The surface covered by this nanobody combines hydrophobic side chains from strands and helices, exposed backbone and an acidic loop residue. It belongs to a dinitrogenase iron-molybdenum cofactor biosynthesis domain-containing protein from Methanobacterium.

Target sequence: MPIKVAAASSDGKLVNQHFGKAQKFLIFEIKDNGEQEFIELRETDPRCGGDPDIKEKTIDLISDCDFLLVSQIGPGAQKKLLSRGVQPLIMPVFIEDALEKLYSLMQDE

Starting nanobody: QVQLVESGGGLVQAGGSLRLSCAASGSVLSLYWTGWYRQAPGKQRELVAAIKANGSTKYADSVKGRFTLSRDNAKNTVYLQMNSLKPEDTAVYYCNVITPNSYWGQGTQVTVSS

Co-folded model of the target and the binder:
Amino acid sequence: MPIKVAAASSDGKLVNQHFGKAQKFLIFEIKDNGEQEFIELRETDPRCGGDPDIKEKTIDLISDCDFLLVSQIGPGAQKKLLSRGVQPLIMPVFIEDALEKLYSLMQDE
Amino acid sequence: QVQLVESGGGLVQAGGSLRLSCAASGSVLSLYWTGWYRQAPGKQRELVAAIKANGSTKYADSVKGRFTLSRDNAKNTVYLQMNSLKPEDTAVYYCNVITPNSYWGQGTQVTVSS
């Protein structure tokens, strides 16, 4: 079963962003065979950081994803993501390694 | 720390049905994907069905249309209804939450005879 994953990253290499401050999300698909495909970069409006309405817009931006990789996330944002069918995972490592770990959790070791 | 306990396995004739239960000791089913996995002798464990925290489901192609996930939040339990069972479904079945720190239980044996 293929899965769509958003990674909160400022440099496109590390999962290094707290959800509340993240402006860039790289979107990947993990195929049934474990192949990682980069789909696109999605960006928030940088002028609106910290606004509670912007957090809802940020959640909308990635609401089609199954998982969200972050370095940190607050309980309010976690609850909202879960209600939208997006599971946040705290995995502050290289994106490629996080995707490999997630694949192993979804399939076999 | 959360414990997940599988039950409901047994011996059944091909074409039969079984309902597996996955009981959680805490409220993790509202926070994480819960997956049903199976491991046949000599094979690697595979994910066959998953239910998200919001209740939506995904299935492996090998079980689509035959297996159905459901959840009872009041009982902290996920169910796997397995219909039209085949000998190929013979395995130990495990449930687990999908997190980096997941823990495997003993599982429940399902044996489908021809």
């Amino acid at each position: 079963m293929p899965i769509k994953v958003a990674a909160a990253s400022s440099d496109g290499k590390l999962v290094n962003q707290h959800f509340g401050k993240a402006q860039k999300f790289l979107i990947f698909e993990i195929k049934d065979n474990g192949e990682q495909e980069f789909i696109e970069l999605r960006e928030t409006d940088p002028r609106c950081g910290g606004d509670p309405d912007i957090k809802e817009k940020t959640i909308d931006l990635i609401s089609d994803c199954d998982f969200l990789l972050v370095s940190q996330i607050g309980p309010g944002a976690q609850k909202k993501l879960l209600s939208r069918g997006v599971q946040p995972l705290i995995m502050p490592v290289f994106i490629e390694d996080a995707l490999e770990k997630l694949y192993s959790l979804m399939q076999d070791e | 720390q959360v414990q997940l306990v599988e039950s409901g396995g047994g011996l059944v004739q091909a074409g039969g049905s079984l309902r597996l239960s996955c009981a959680a000791s805490g409220s993790v089913l509202s926070l994480y994907w819960t997956g049903w996995y199976r491991q046949a002798p000599g094979k690697q464990r595979e994910l066959v069905a998953a239910i998200k925290a919001n209740g939506s489901t995904k299935y492996a192609d090998s079980v689509k249309g035959r297996f159905t996930l459901s959840r009872d939040n009041a009982k902290n339990t996920v169910y796997l209804q397995m219909n039209s069972l085949k000998p190929e479904d013979t395995a130990v079945y495990y449930c687990n939450v999908i997190t980096p720190n997941s823990y495997w239980g003993q599982g429940t044996q399902v044996t489908v005879s021809s």

Numbering is sequential along each chain, with no antibody scheme. However reasonable they look, all structures and outcomes here are computed, not measured.

At the start, the binder's Trp33 (CDR1) and Ile98 (CDR3) rest on the target's Phe67, while Lys52 and Lys58 (CDR2) form salt bridges with its Asp66. Every swap is made in the binder, and each variant is compared with the baseline, the best design so far.

Leu31 to Phe with Asn54 to Lys is strongly disfavored by the calculation. In the baseline, Leu31 grazes the target's Leu82 and Gln87, and Asn54 lies against its Ser83. The variant cannot be placed reliably, so no new contacts explain the loss.

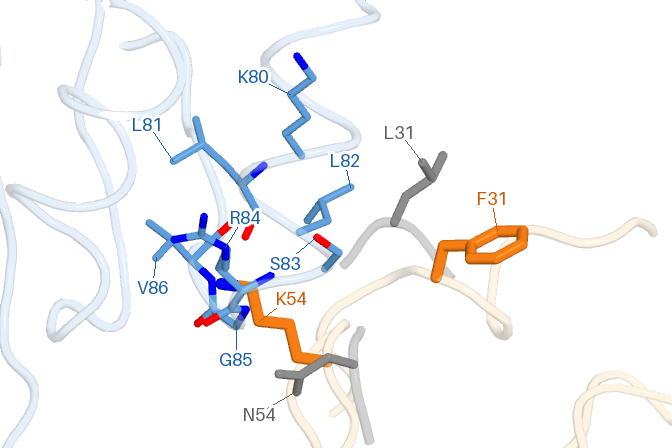
Asn54 to Lys and Leu31 to Phe, overlaid on the baseline pose near target Leu82 and Ser83, with old side chains gray, new ones orange and target residues blue. Dashes in these pictures mark polar contacts in a single prediction; the text goes by what most predictions agree on, which may be fewer bonds.

Asn54 to Ile with Tyr59 to Arg is predicted to bind far more weakly. No dependable pose emerges. Tyr59 only brushes the target's Met1, so suspicion falls on replacing the polar amide beside target Ser83 with a branched hydrocarbon, though the arginine may contribute.

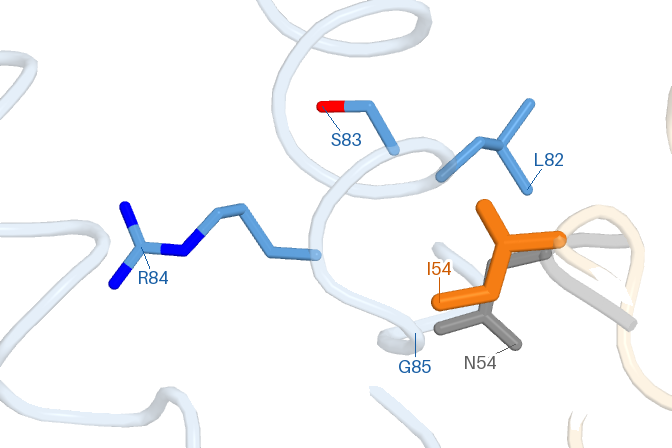
Asn54 to Ile beside target Leu82, Ser83, Arg84 and Gly85.

Trp33 to Arg with Pro100 to Glu is about level by the score, and the baseline stays. Tryptophan covers the target's Ile3, Asp66, Phe67 and Gln87; arginine keeps only Phe67, and Glu100 finds no lasting partner. New contacts from the binder's Ile98 and Ser102 to target Leu105 may offset the losses.

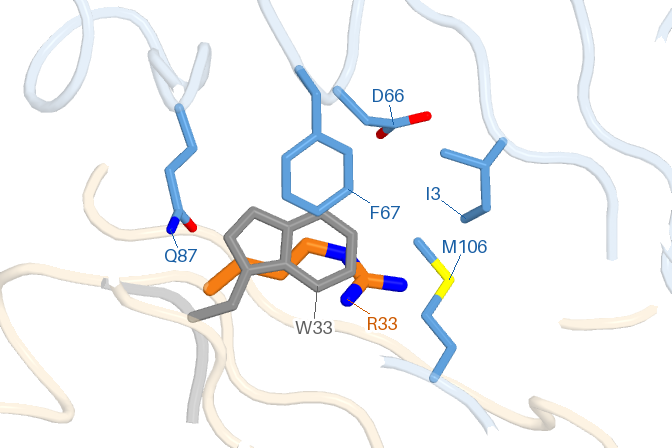
Trp33 to Arg among target Ile3, Asp66, Phe67 and Gln87.

With Leu31 to Val and Lys52 to Glu, the nanobody is expected to be a much weaker binder. Baseline Lys52 pairs with the target's Asp66 and hydrogen-bonds to its Gly85 backbone. Glutamate would plausibly repel that aspartate, although the variant yields no trustworthy structure to show it.

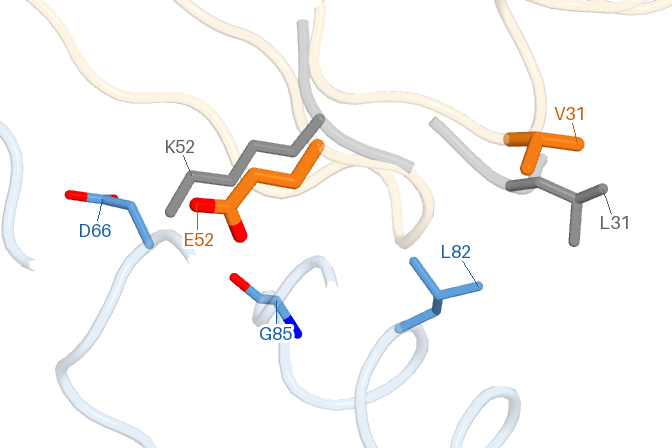
Lys52 to Glu and Leu31 to Val, with target Asp66, Leu82 and Gly85.

Leu31 to Tyr with Asn54 to Ser is inferior by the score. Tyr31 settles against the target's Leu82, but Ser54 only skims target Ser83, where asparagine sits snugly. The shorter side chain may give up more than the ring gains.

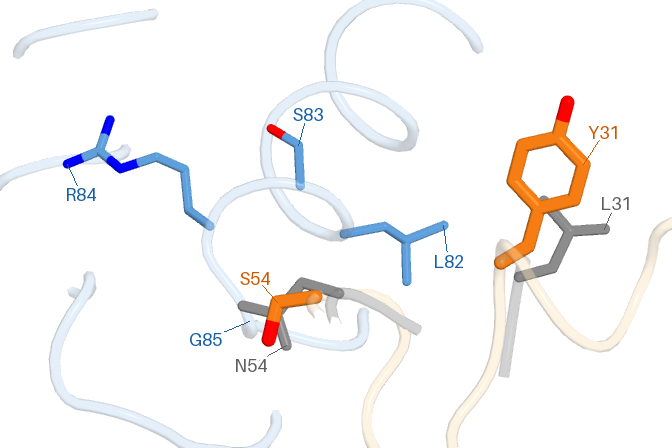
Asn54 to Ser and Leu31 to Tyr near target Leu82 and Ser83.

Lys52 to Asn with Ile98 to Phe is a pair that the calculation heavily disfavors. Asparagine cannot supply lysine's charge to the target's Asp66, and a rigid ring may fit poorly where isoleucine meets its Phe67 and Met106. With the pose uncertain, either explanation is possible.

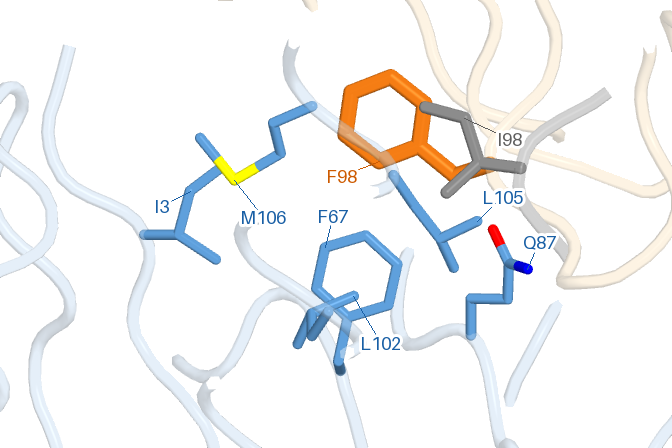
Ile98 to Phe amid target Phe67, Gln87, Leu105 and Met106.

Lys52 to His with Lys58 to Tyr is expected to be a far weaker binder. Both lysines pair with the target's Asp66, and largely neutral rings are unlikely to replace that attraction. The variant's pose is unresolved.

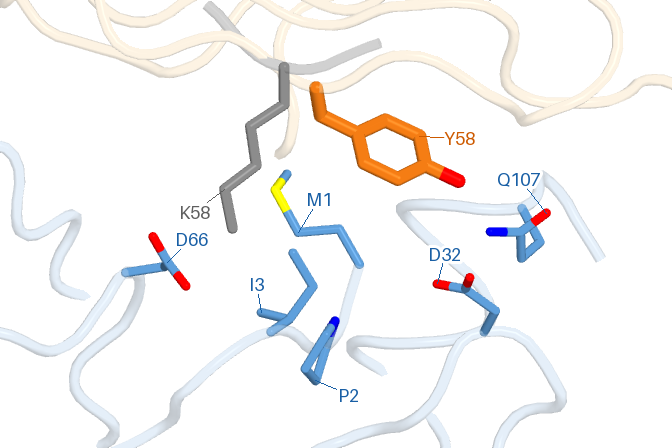
Lys58 to Tyr near target Met1, Pro2 and Asp66.

Ala53 to Asn with Ile98 to Tyr is far inferior by the score. In the baseline, Ala53 sits on the target's Leu82, and Ile98 on its Phe67 and Met106. Both swaps bring bulk and polarity to hydrophobic contacts, which may be why no convincing complex is found.

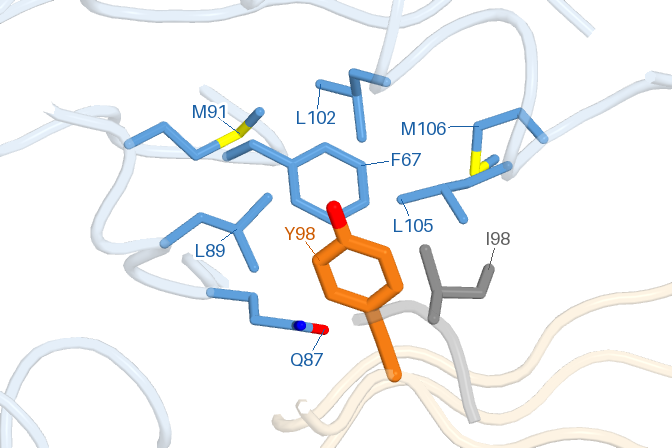
Ile98 to Tyr, overlaid on the baseline pose near target Phe67, Leu105 and Met106.

Leu29 to Phe with Pro100 to Tyr is predicted to bind more tightly, and both swaps enter the baseline. Proline makes only glancing contact, whereas Tyr100 lies along the target's Leu89 and Ile90 and hydrogen-bonds to the latter's backbone. The binder's Ile98 and Ser102 also gain contacts with target Leu105. Position 29 has no steady partner before or after, so the tyrosine, offering both a broad face and a hydrogen bond, may be responsible, although no variant tests it alone.

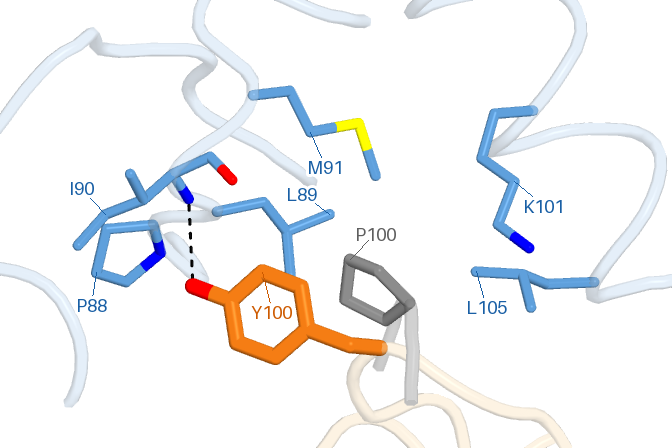
Pro100 to Tyr beside target Leu89, Ile90 and Met91.

Leu31 to Ser with Trp33 to Phe is superior by the score, and this pair is carried forward too. Position 31 remains at the fringe. Phe33 retains the target's Ile3 and Phe67, trades its Met106 for Asp66, and preserves the hydrogen bond from the binder's backbone to target Gln87. The smaller ring may fit better, but the serine's share cannot be separated.

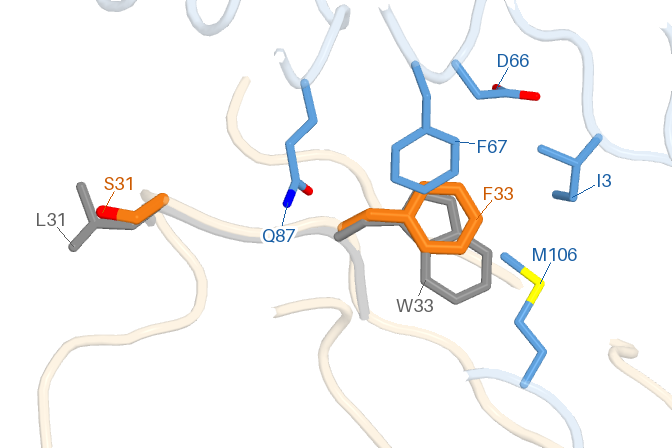
Trp33 to Phe and Leu31 to Ser, with target Ile3, Asp66, Phe67 and Gln87.

Asn54 to Gly with Lys58 to Asp is expected to give a much weaker binder. Asn54, by now hydrogen-bonded to the target's Ser83 backbone, gives way to a main-chain bond with target Leu82. Asp58 still touches the target's Met1 but loses the salt bridge to its Asp66, where like charges probably add a penalty.

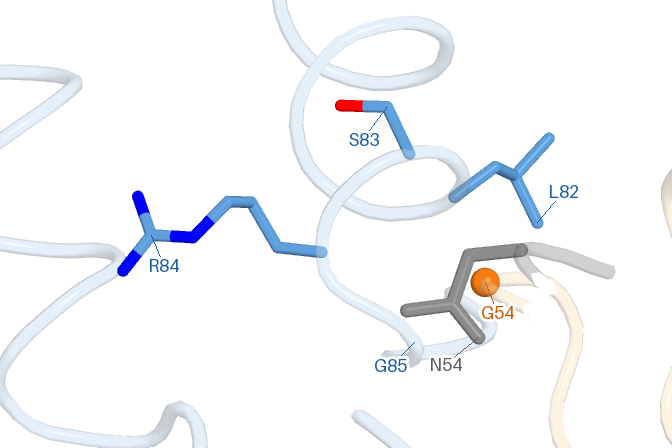
Asn54 to Gly beside target Leu82, Ser83 and Gly85.

Phe33 to Ser with Asn101 to Leu is sharply disfavored by the calculation. The variant has no reliable placement. Since Asn101 scarcely reaches the target's Leu105, the more probable cause is removal of the ring that covers its Ile3 and Phe67.

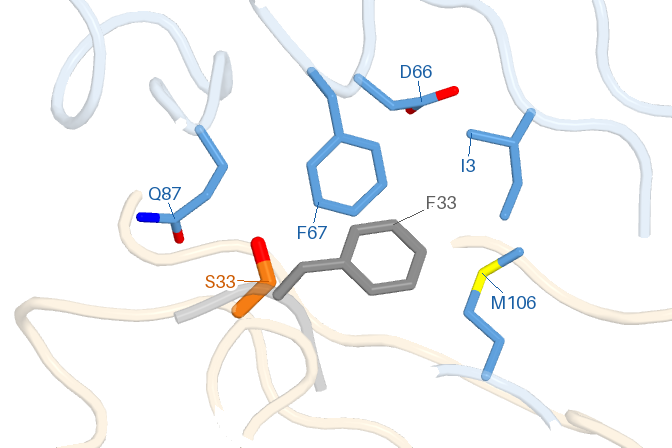
Phe33 to Ser among target Ile3, Asp66 and Phe67.

Asn101 to Asp with Ser102 to Asn leaves predicted binding essentially unchanged, and neither is kept. Position 101 stays marginal. Asn102 leans on the target's Leu105 and hydrogen-bonds to its Gln107 backbone, replacing serine's bond to the Leu105 backbone in what looks like an even exchange.

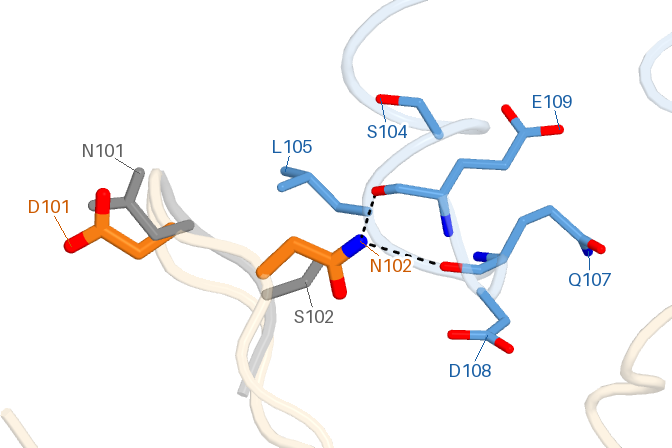
Ser102 to Asn and Asn101 to Asp near target Leu105 and Gln107.

Ser31 to Lys with Asn101 to Pro draws no clear preference from the calculation, so the baseline stands. Lys31 is as peripheral as serine, and Pro101 has no steady contact. Elsewhere the binder loses packing against the target's Ile3 and Leu89 but gains it against its Lys101 and Leu105, perhaps in compensation.

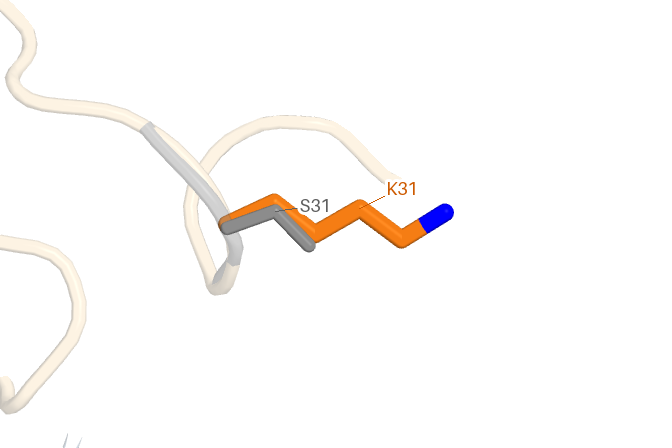
Ser31 to Lys, with no target residue near enough to draw.

Phe33 to Arg with Ile98 to Val is predicted to bind much more weakly. Arg33 gains a salt bridge with the target's Asp66, and Val98 keeps all of isoleucine's partners, so these contacts hardly explain the drop. Thinner hydrophobic cover is one possibility: position 33 leaves target Ile3, and valine is a carbon smaller.

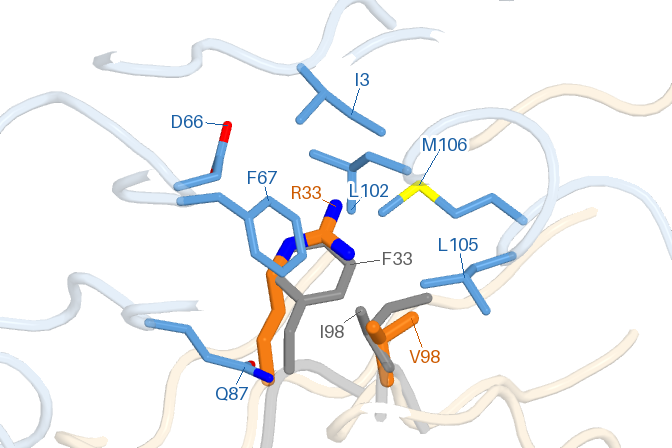
Phe33 to Arg and Ile98 to Val, with target Ile3, Asp66, Phe67 and Met106.

By the score, Lys52 to Ser with Ala53 to Phe is greatly inferior. Phe53 meets the target's Leu82 as alanine does. Ser52 still touches target Gly85 but loses both the hydrogen bond to it and the salt bridge with target Asp66, the likely source of the damage.

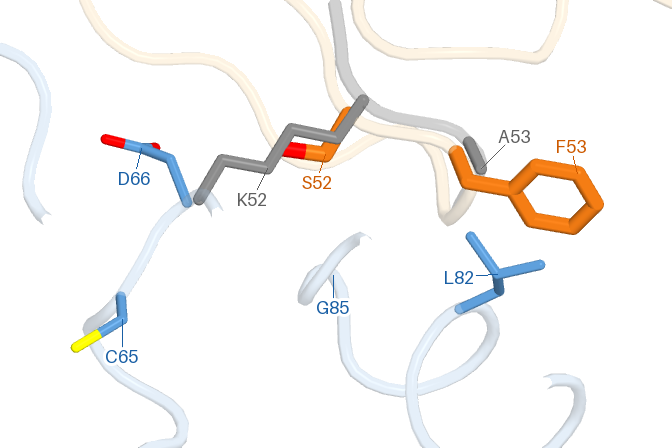
Lys52 to Ser and Ala53 to Phe near target Asp66, Leu82 and Gly85.

The best design overall carries Leu29 to Phe, Leu31 to Ser, Trp33 to Phe and Pro100 to Tyr. Its interface is modelled with confidence, and it is predicted to bind far more tightly than the start.

Final sequence: QVQLVESGGGLVQAGGSLRLSCAASGSVFSSYFTGWYRQAPGKQRELVAAIKANGSTKYADSVKGRFTLSRDNAKNTVYLQMNSLKPEDTAVYYCNVITYNSYWGQGTQVTVSS

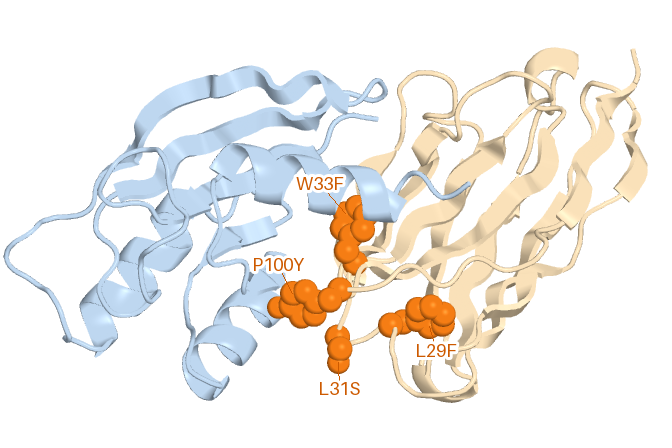
The final complex, with the target pale blue, the binder pale orange and the changed side chains as orange spheres.

Against this target, the predictions favor a hydrophobic center, Phe33 and Ile98, over the target's Phe67, with Lys52 and Lys58 serving its Asp66. Around these they favor a small Ala53 on target Leu82, the Asn54 amide at target Ser83, and Tyr100 along the strand carrying target Ile90. Binder positions 31, 101 and 102 appear more forgiving. Because swaps come in pairs, each assignment is an inference, but the predictions argue against removing either lysine's charge, resizing Ile98, replacing Asn54 or shrinking position 33 to a small polar residue.